Scientist: The target is Replication factor A protein 3 from Chlorellaceae, possibly just one domain of it.

Target sequence: MQGINISAPAPRVNFELLGQHIGKRVRLVGKVEGVQGNSLQLRAADDGIVTVALRGAAPSDLFIEVEGTVDSPTALREESSTGFGSNFDMANYNELCKLSHGEFRPLFV

Starting nanobody, numbered sequentially: QVQLQESGGGLVQAGGSLRLSCAASGSDFSKRYMTWYRQAPGKQREWVATMKKGGGDYYASSVEGRFTLSRDNAKNTVYLQMNSLKPEDTAVYYCNLNTKRGEYWGQGTQVTVSS

Colleague: Every structure and binding effect here is a computed prediction, not a measurement.

Scientist: What happens with Y33L/Y58N/N98G?

Colleague: The binder's Tyr33, in CDR1, rests against target Phe15 and Thr74 and hydrogen-bonds to Glu16. Its Tyr58, in CDR2, covers target Gly19 and Pro73, while its Asn98, in CDR3, hydrogen-bonds to target Gln41, Thr51 and the Ile49 backbone. The variant is predicted to bind far worse, with no reliable docking position. Losing two rings and an amide together probably removes too much, though the cost can't be divided among them.

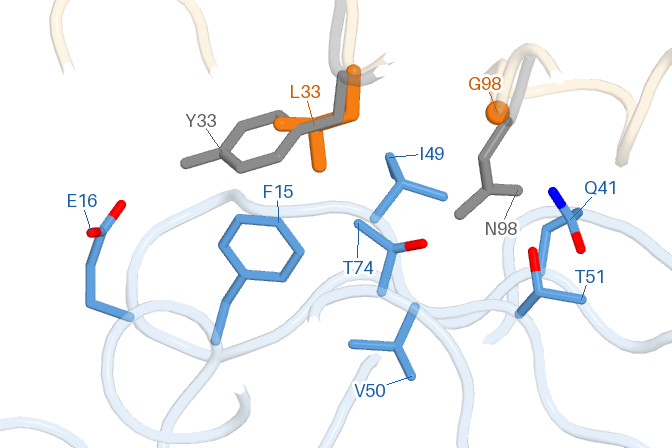
Y33L and N98G laid onto the earlier pose near target Phe15, Glu16, Gln41 and Ile49, with old side chains gray, new ones orange and target residues blue. Only one of the repeated predictions is pictured each time, with dashes for its possible hydrogen bonds; some don't hold up in repeat predictions, and the text doesn't count them.

Scientist: And Y33L/N98A/T99S, which leaves the binder's Tyr58 alone?

Colleague: Tyr33 and Asn98 start with those same contacts, and the backbone of binder Thr99 hydrogen-bonds to target Gln41. This combination is predicted to destabilize the complex severely, leaving its arrangement uncertain. Neither leucine nor alanine can form side-chain hydrogen bonds, which may be the trouble.

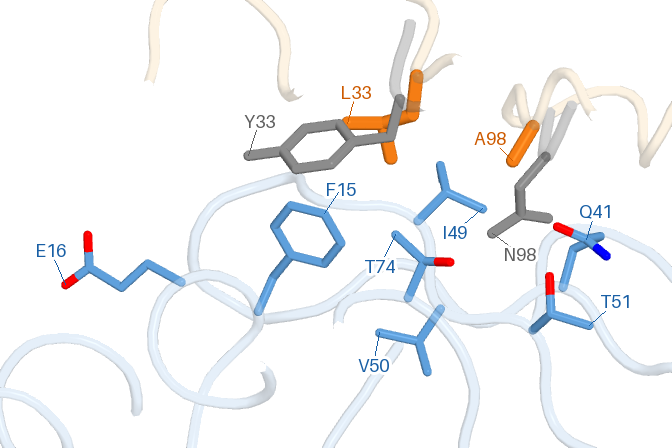
Y33L and N98A near target Phe15, Glu16, Gln41 and Ile49.

Scientist: What about E103I on its own?

Colleague: The binder's Glu103, in CDR3, lies against target Thr51 and makes a backbone hydrogen bond to Gln36. The variant is predicted to bind better and becomes the template, the design that further replacements build on. The pose shifts, and Ile103 settles against target Ile49, a hydrophobic strand residue that plausibly suits it better than a carboxylate. Binder Lys100 gains contact with target Asp47 and a backbone hydrogen bond to Arg43, and binder Asn98 reaches target Phe15. Hydrogen bonds from binder Tyr37 to target Ser72 and from Asn98 to target Thr51 disappear, so the gain may reflect the whole rearrangement.

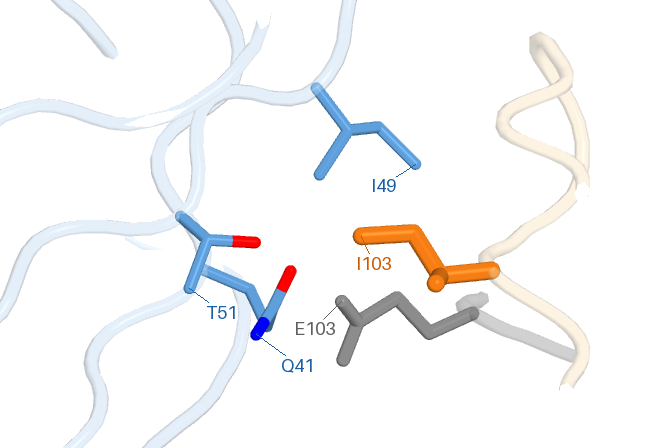
E103I near target Gln41, Ile49 and Thr51, with the old binder laid onto the new pose.

Scientist: How does Y33D/G102D fare?

Colleague: In this template the binder's Tyr33 lies against target Phe15 and Thr74, and its Gly102, in CDR3, only grazes target Ile49. The variant is far inferior by the score and has no dependable pose. Both replacements put negative charge beside hydrophobic surface, and Asp33 could also repel target Glu16. Either might be responsible.

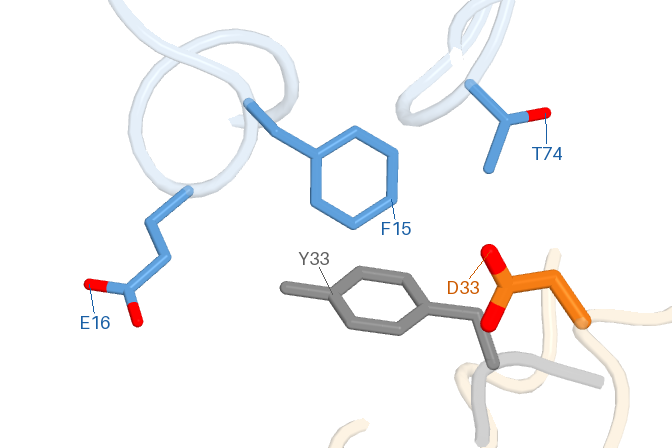
Y33D near target Phe15, Glu16 and Thr74.

Scientist: Suppose the charges are positive, with K52R/G102R?

Colleague: Binder Lys52, in CDR2, makes only glancing contact with target Glu16, as Gly102 does with target Ile49. The pair is predicted to bind much worse, and no convincing complex emerges. Arginine could in principle pair with Glu16, so I suspect the bulk added at 102, but this variant doesn't separate the two.

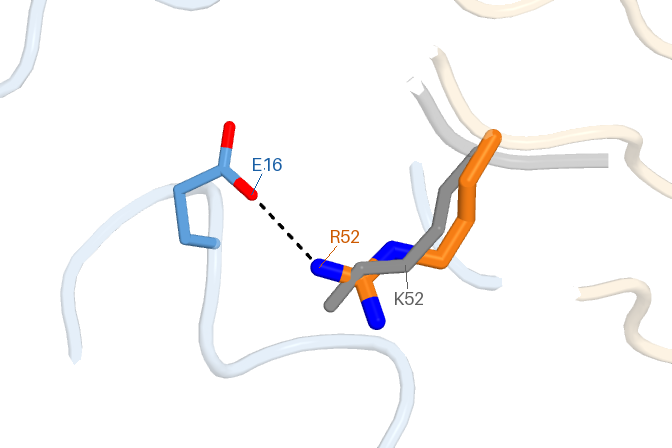
K52R near target Glu16.

Scientist: What does K100N do?

Colleague: The binder's Lys100, in CDR3, forms a salt bridge with target Asp47 and a backbone hydrogen bond to Arg43. Predicted binding is about the same, so the template stands. Asn100 keeps the backbone bond and gives up Asp47. That salt bridge seems to contribute little, as often happens when water competes for the charges.

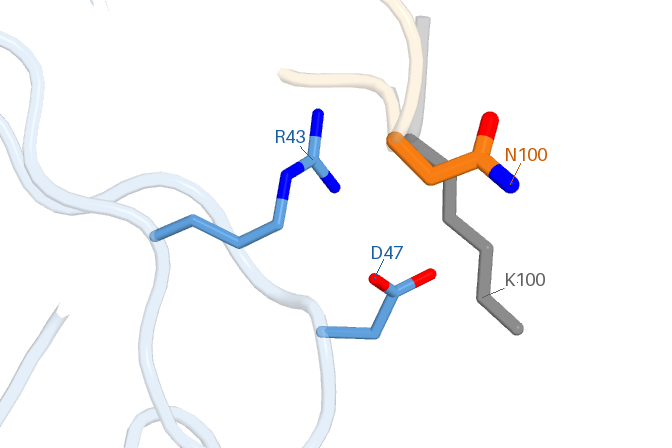
K100N near target Arg43 and Asp47.

Scientist: And the same replacement within D28I/K31R/K100N?

Colleague: Binder Asp28 and Lys31, both in CDR1, have no lasting contact with the target, and Lys100 is as I just described. Together the replacements are predicted to stabilize the complex, and all three enter the template. Arg31 lies against target Phe15, forms a salt bridge with Glu16 and hydrogen-bonds to the Asp46 backbone. Ile28 stays clear, and Asn100 keeps its backbone bond. Binder Lys52 also gains a salt bridge to target Glu16, while Asn98 leaves target Phe15. Arg31 is the likeliest contributor, since its flat, charged tip suits both a ring and an acid, but no variant isolates it.

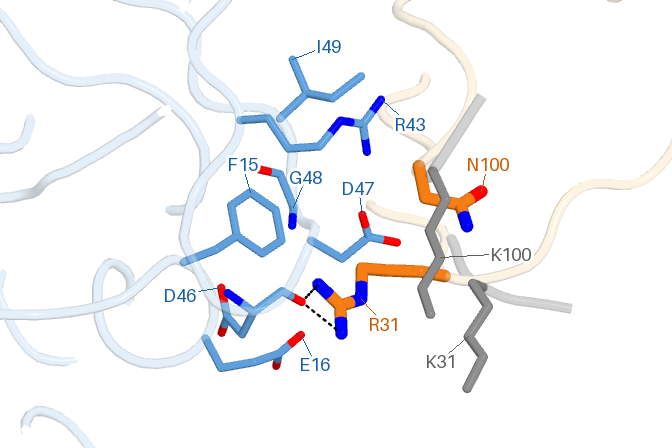
K31R and K100N near target Phe15, Glu16, Arg43, Asp46 and Asp47.

Scientist: How about G54D?

Colleague: The binder's Gly54 sits in CDR2, away from the target. The score is essentially unchanged, and the template keeps glycine. Asp54 finds no partner either, so its charge presumably faces solvent.

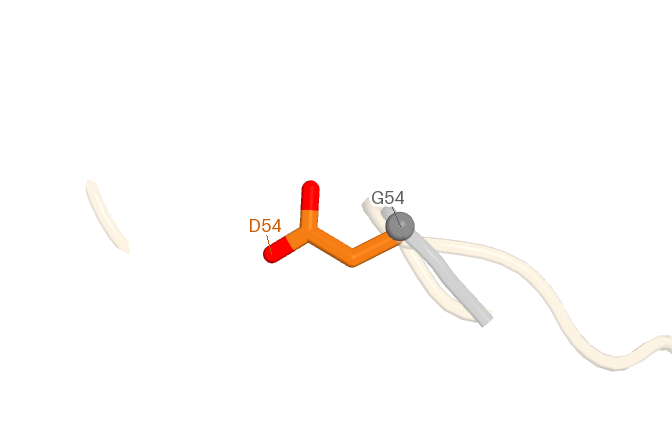
G54D, with no target residue near enough to be drawn.

Scientist: What comes of Y33R/Y58L?

Colleague: Binder Tyr33 now touches target Phe15, Pro73 and Thr74 and hydrogen-bonds to Glu16. Binder Tyr58 spans target Gly19, Ile22 and Pro73. Replacing both is predicted to destabilize the complex greatly, and the binder has no well-defined placement. Arginine offers a charge for Glu16 and leucine stays hydrophobic, but apparently together they can't substitute for two broad rings around Pro73.

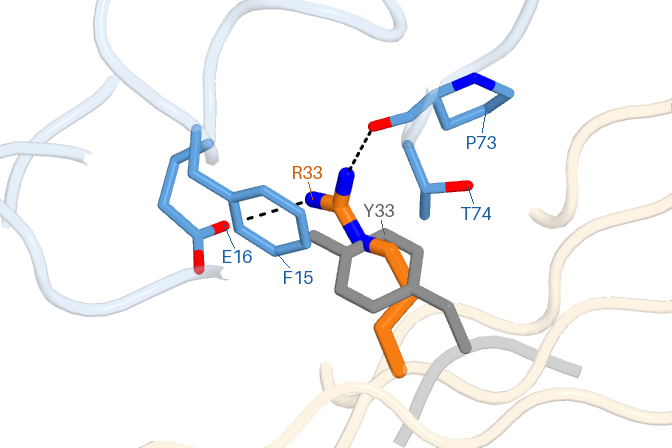
Y33R near target Phe15, Glu16, Pro73 and Thr74.

Scientist: And a ring in CDR3, with T99Y?

Colleague: The binder's Thr99 just brushes target Ile49. This variant is predicted to bind far worse. Tyr99 makes no more contact than threonine does, while binder Arg31 loses its hold on target Phe15 and its salt bridge to Glu16. The ring may disturb how the binder's loops sit together, although the local contacts don't explain so large a drop.

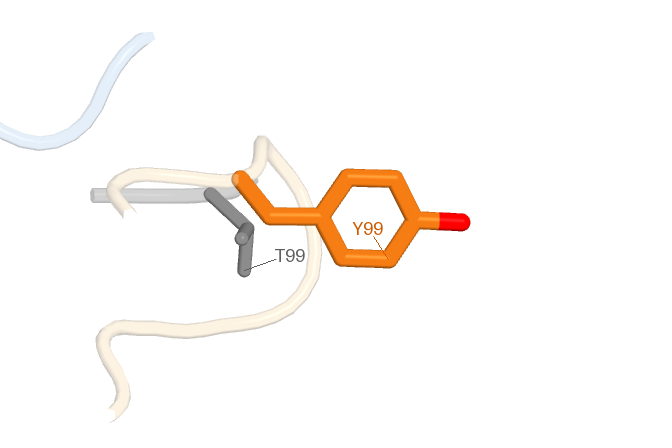
T99Y, with no target residue close enough to appear.

Scientist: Where does N98F/I103P land?

Colleague: Binder Asn98 hydrogen-bonds to the backbone of target Ile49 and touches Thr74, and binder Ile103 leans on that same Ile49. By the score the variant is far inferior, with no trustworthy pose. Phenylalanine can't supply the hydrogen bond, and proline constrains the backbone and lacks an amide hydrogen. Either could disrupt the fit of CDR3 along the target strand.

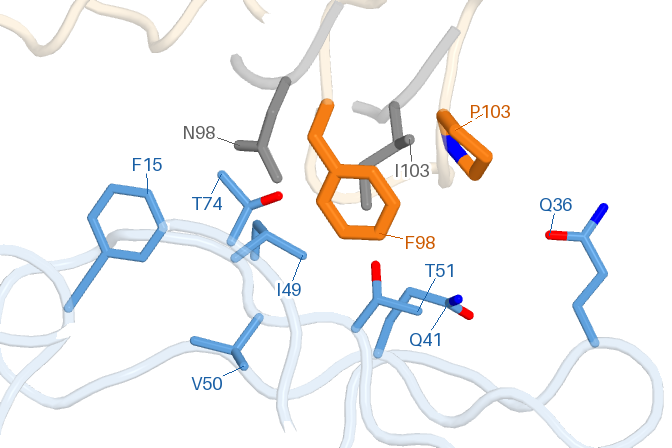
N98F and I103P near target Gln41, Ile49, Thr51 and Thr74.

Scientist: What about the more conservative Y58F/I103M?

Colleague: The binder's Tyr58 covers target Gly19, Ile22 and Pro73, and its Ile103 meets target Ile49. The variant is predicted to bind worse. Phe58 and Met103 keep the same partners, so the contacts don't account for it. The missing hydroxyl or methionine's greater flexibility might matter.

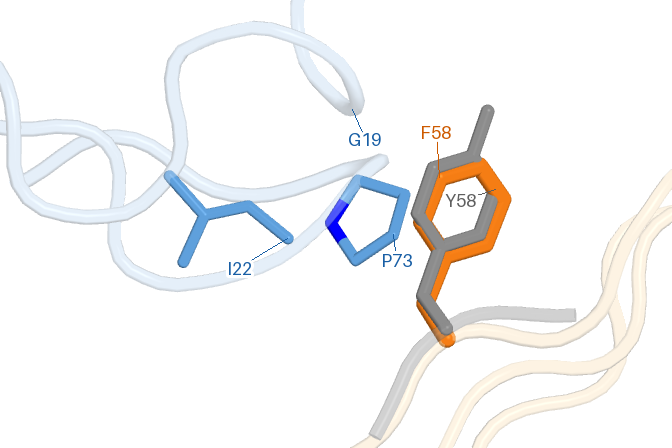
Y58F near target Gly19, Ile22 and Pro73.

Scientist: Does D57L change anything?

Colleague: Binder Asp57, in CDR2, has no consistent partner on the target. Predicted binding stays about level, and the replacement isn't kept. Leu57 makes no lasting contact either. Elsewhere, binder Arg31 lets go of target Phe15, Glu16 and Asp46, while binder Arg32 takes over Phe15 and the Glu16 salt bridge. That suggests either arginine can serve this patch.

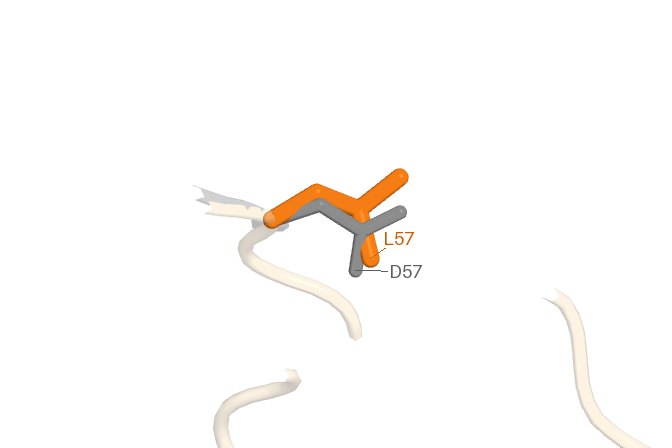
D57L, with no target residue within drawing range.

Scientist: How does F29T/Y58W compare?

Colleague: The binder's Phe29, in CDR1, doesn't steadily touch the target, and its Tyr58 lies over target Gly19, Ile22 and Pro73. This variant is superior by the score and becomes the template. Trp58 keeps all three contacts and adds a hydrogen bond to the Gly19 backbone. Glycine leaves its backbone accessible, which probably suits a broad indole ring with its own hydrogen-bond donor. Thr29 stays off the interface, though an indirect contribution can't be excluded.

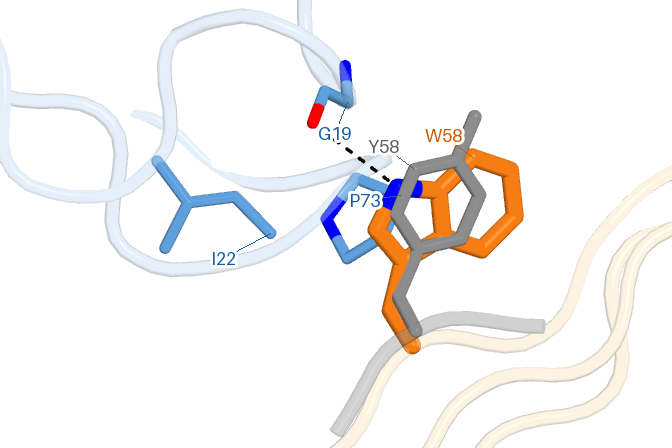
Y58W near target Gly19, Ile22 and Pro73.

Scientist: What happens with T50R/N98S/G102D?

Colleague: Binder Thr50, in CDR2, sits against target Pro73. Binder Asn98 bonds to the target's Ile49 backbone and touches Thr74, and binder Gly102 skims Ile49. The three together are predicted to destabilize the complex badly, and its geometry is unresolved. Arginine may crowd Pro73, serine may be too short for the backbone bond, and aspartate again brings charge near Ile49. None can be singled out.

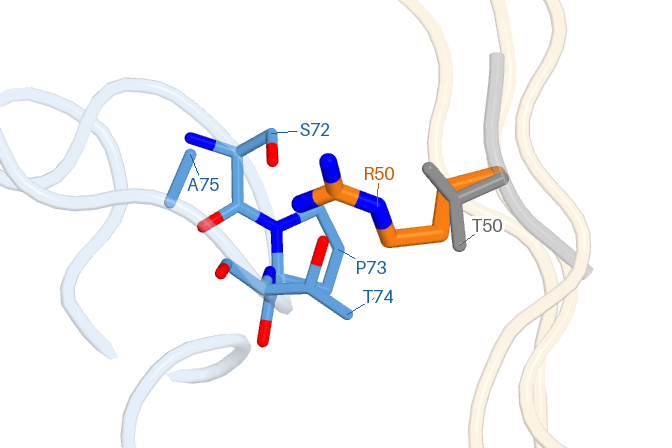
T50R laid onto the earlier pose near target Ser72, Pro73, Thr74 and Ala75.

Scientist: And combining G54D/D57L?

Colleague: Binder Gly54 and Asp57 both lie outside the contact surface. The score hardly moves, so the template is retained. Neither new side chain engages the target, which fits their lack of effect individually.

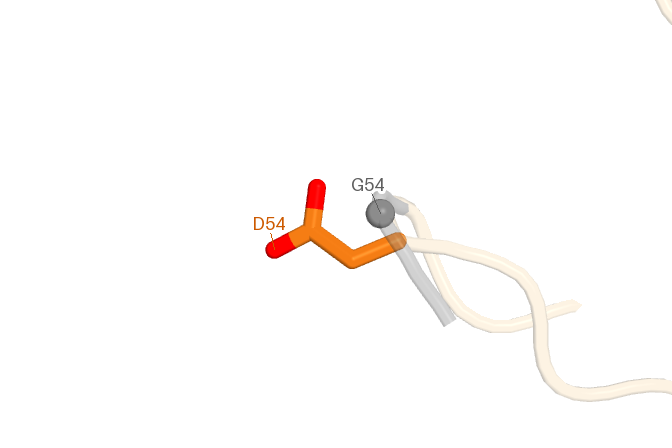
G54D, with no target residue close enough to be shown.

Scientist: What about G102L?

Colleague: The binder's Gly102 is at the edge of target Ile49. With leucine there, the design is predicted to bind worse. Leu102 still only grazes Ile49, so the added hydrophobic bulk gains little. Variants carrying aspartate or arginine here also lose, albeit alongside other replacements, so the loop may depend on glycine's small size or backbone freedom.

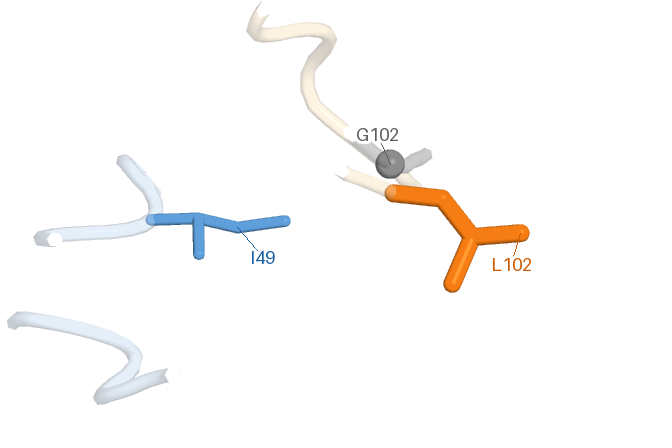
G102L near target Ile49.

Scientist: Which design comes out best overall?

Colleague: The one carrying D28I/F29T/K31R/Y58W/K100N/E103I. It is predicted to bind far better than the starting nanobody, and its interface is modeled with confidence.

Final sequence: QVQLQESGGGLVQAGGSLRLSCAASGSITSRRYMTWYRQAPGKQREWVATMKKGGGDWYASSVEGRFTLSRDNAKNTVYLQMNSLKPEDTAVYYCNLNTNRGIYWGQGTQVTVSS

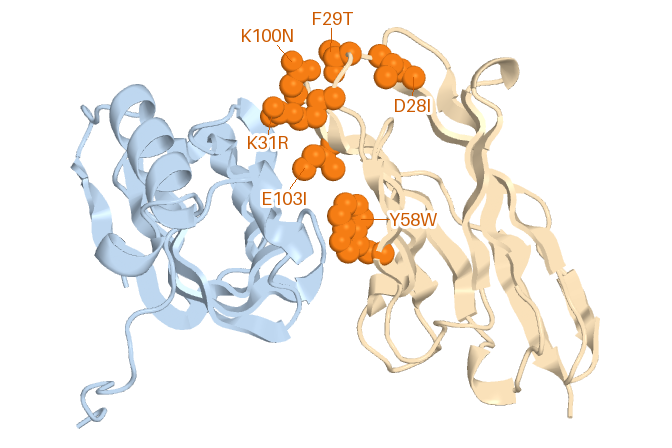
The whole final complex, with the target pale blue, the binder pale orange and side chains that differ from the start as orange spheres.

Scientist: So what does this target want from a binder?

Colleague: The predictions favor covering three patches. At target Phe15 and Glu16, they favor an aromatic hydrogen-bond donor, binder Tyr33, with positive neighbors such as Arg31 and Lys52. Around target Gly19, Ile22 and Pro73, they favor broad rings, binder Trp58 and framework Trp47, beside a small Thr50. Along the target strands, they favor hydrophobic Ile103 against Ile49, the Asn98 amide bonding to that residue's backbone, and a backbone bond from binder position 100 to target Arg43, where lysine and asparagine both serve.

They disfavor a bulky ring at binder position 99 and giving up Gly102. Every variant replacing Tyr33 or Asn98 also fares far worse, though always with other replacements present. The changes tried at binder positions 54 and 57, off the interface, make little predicted difference.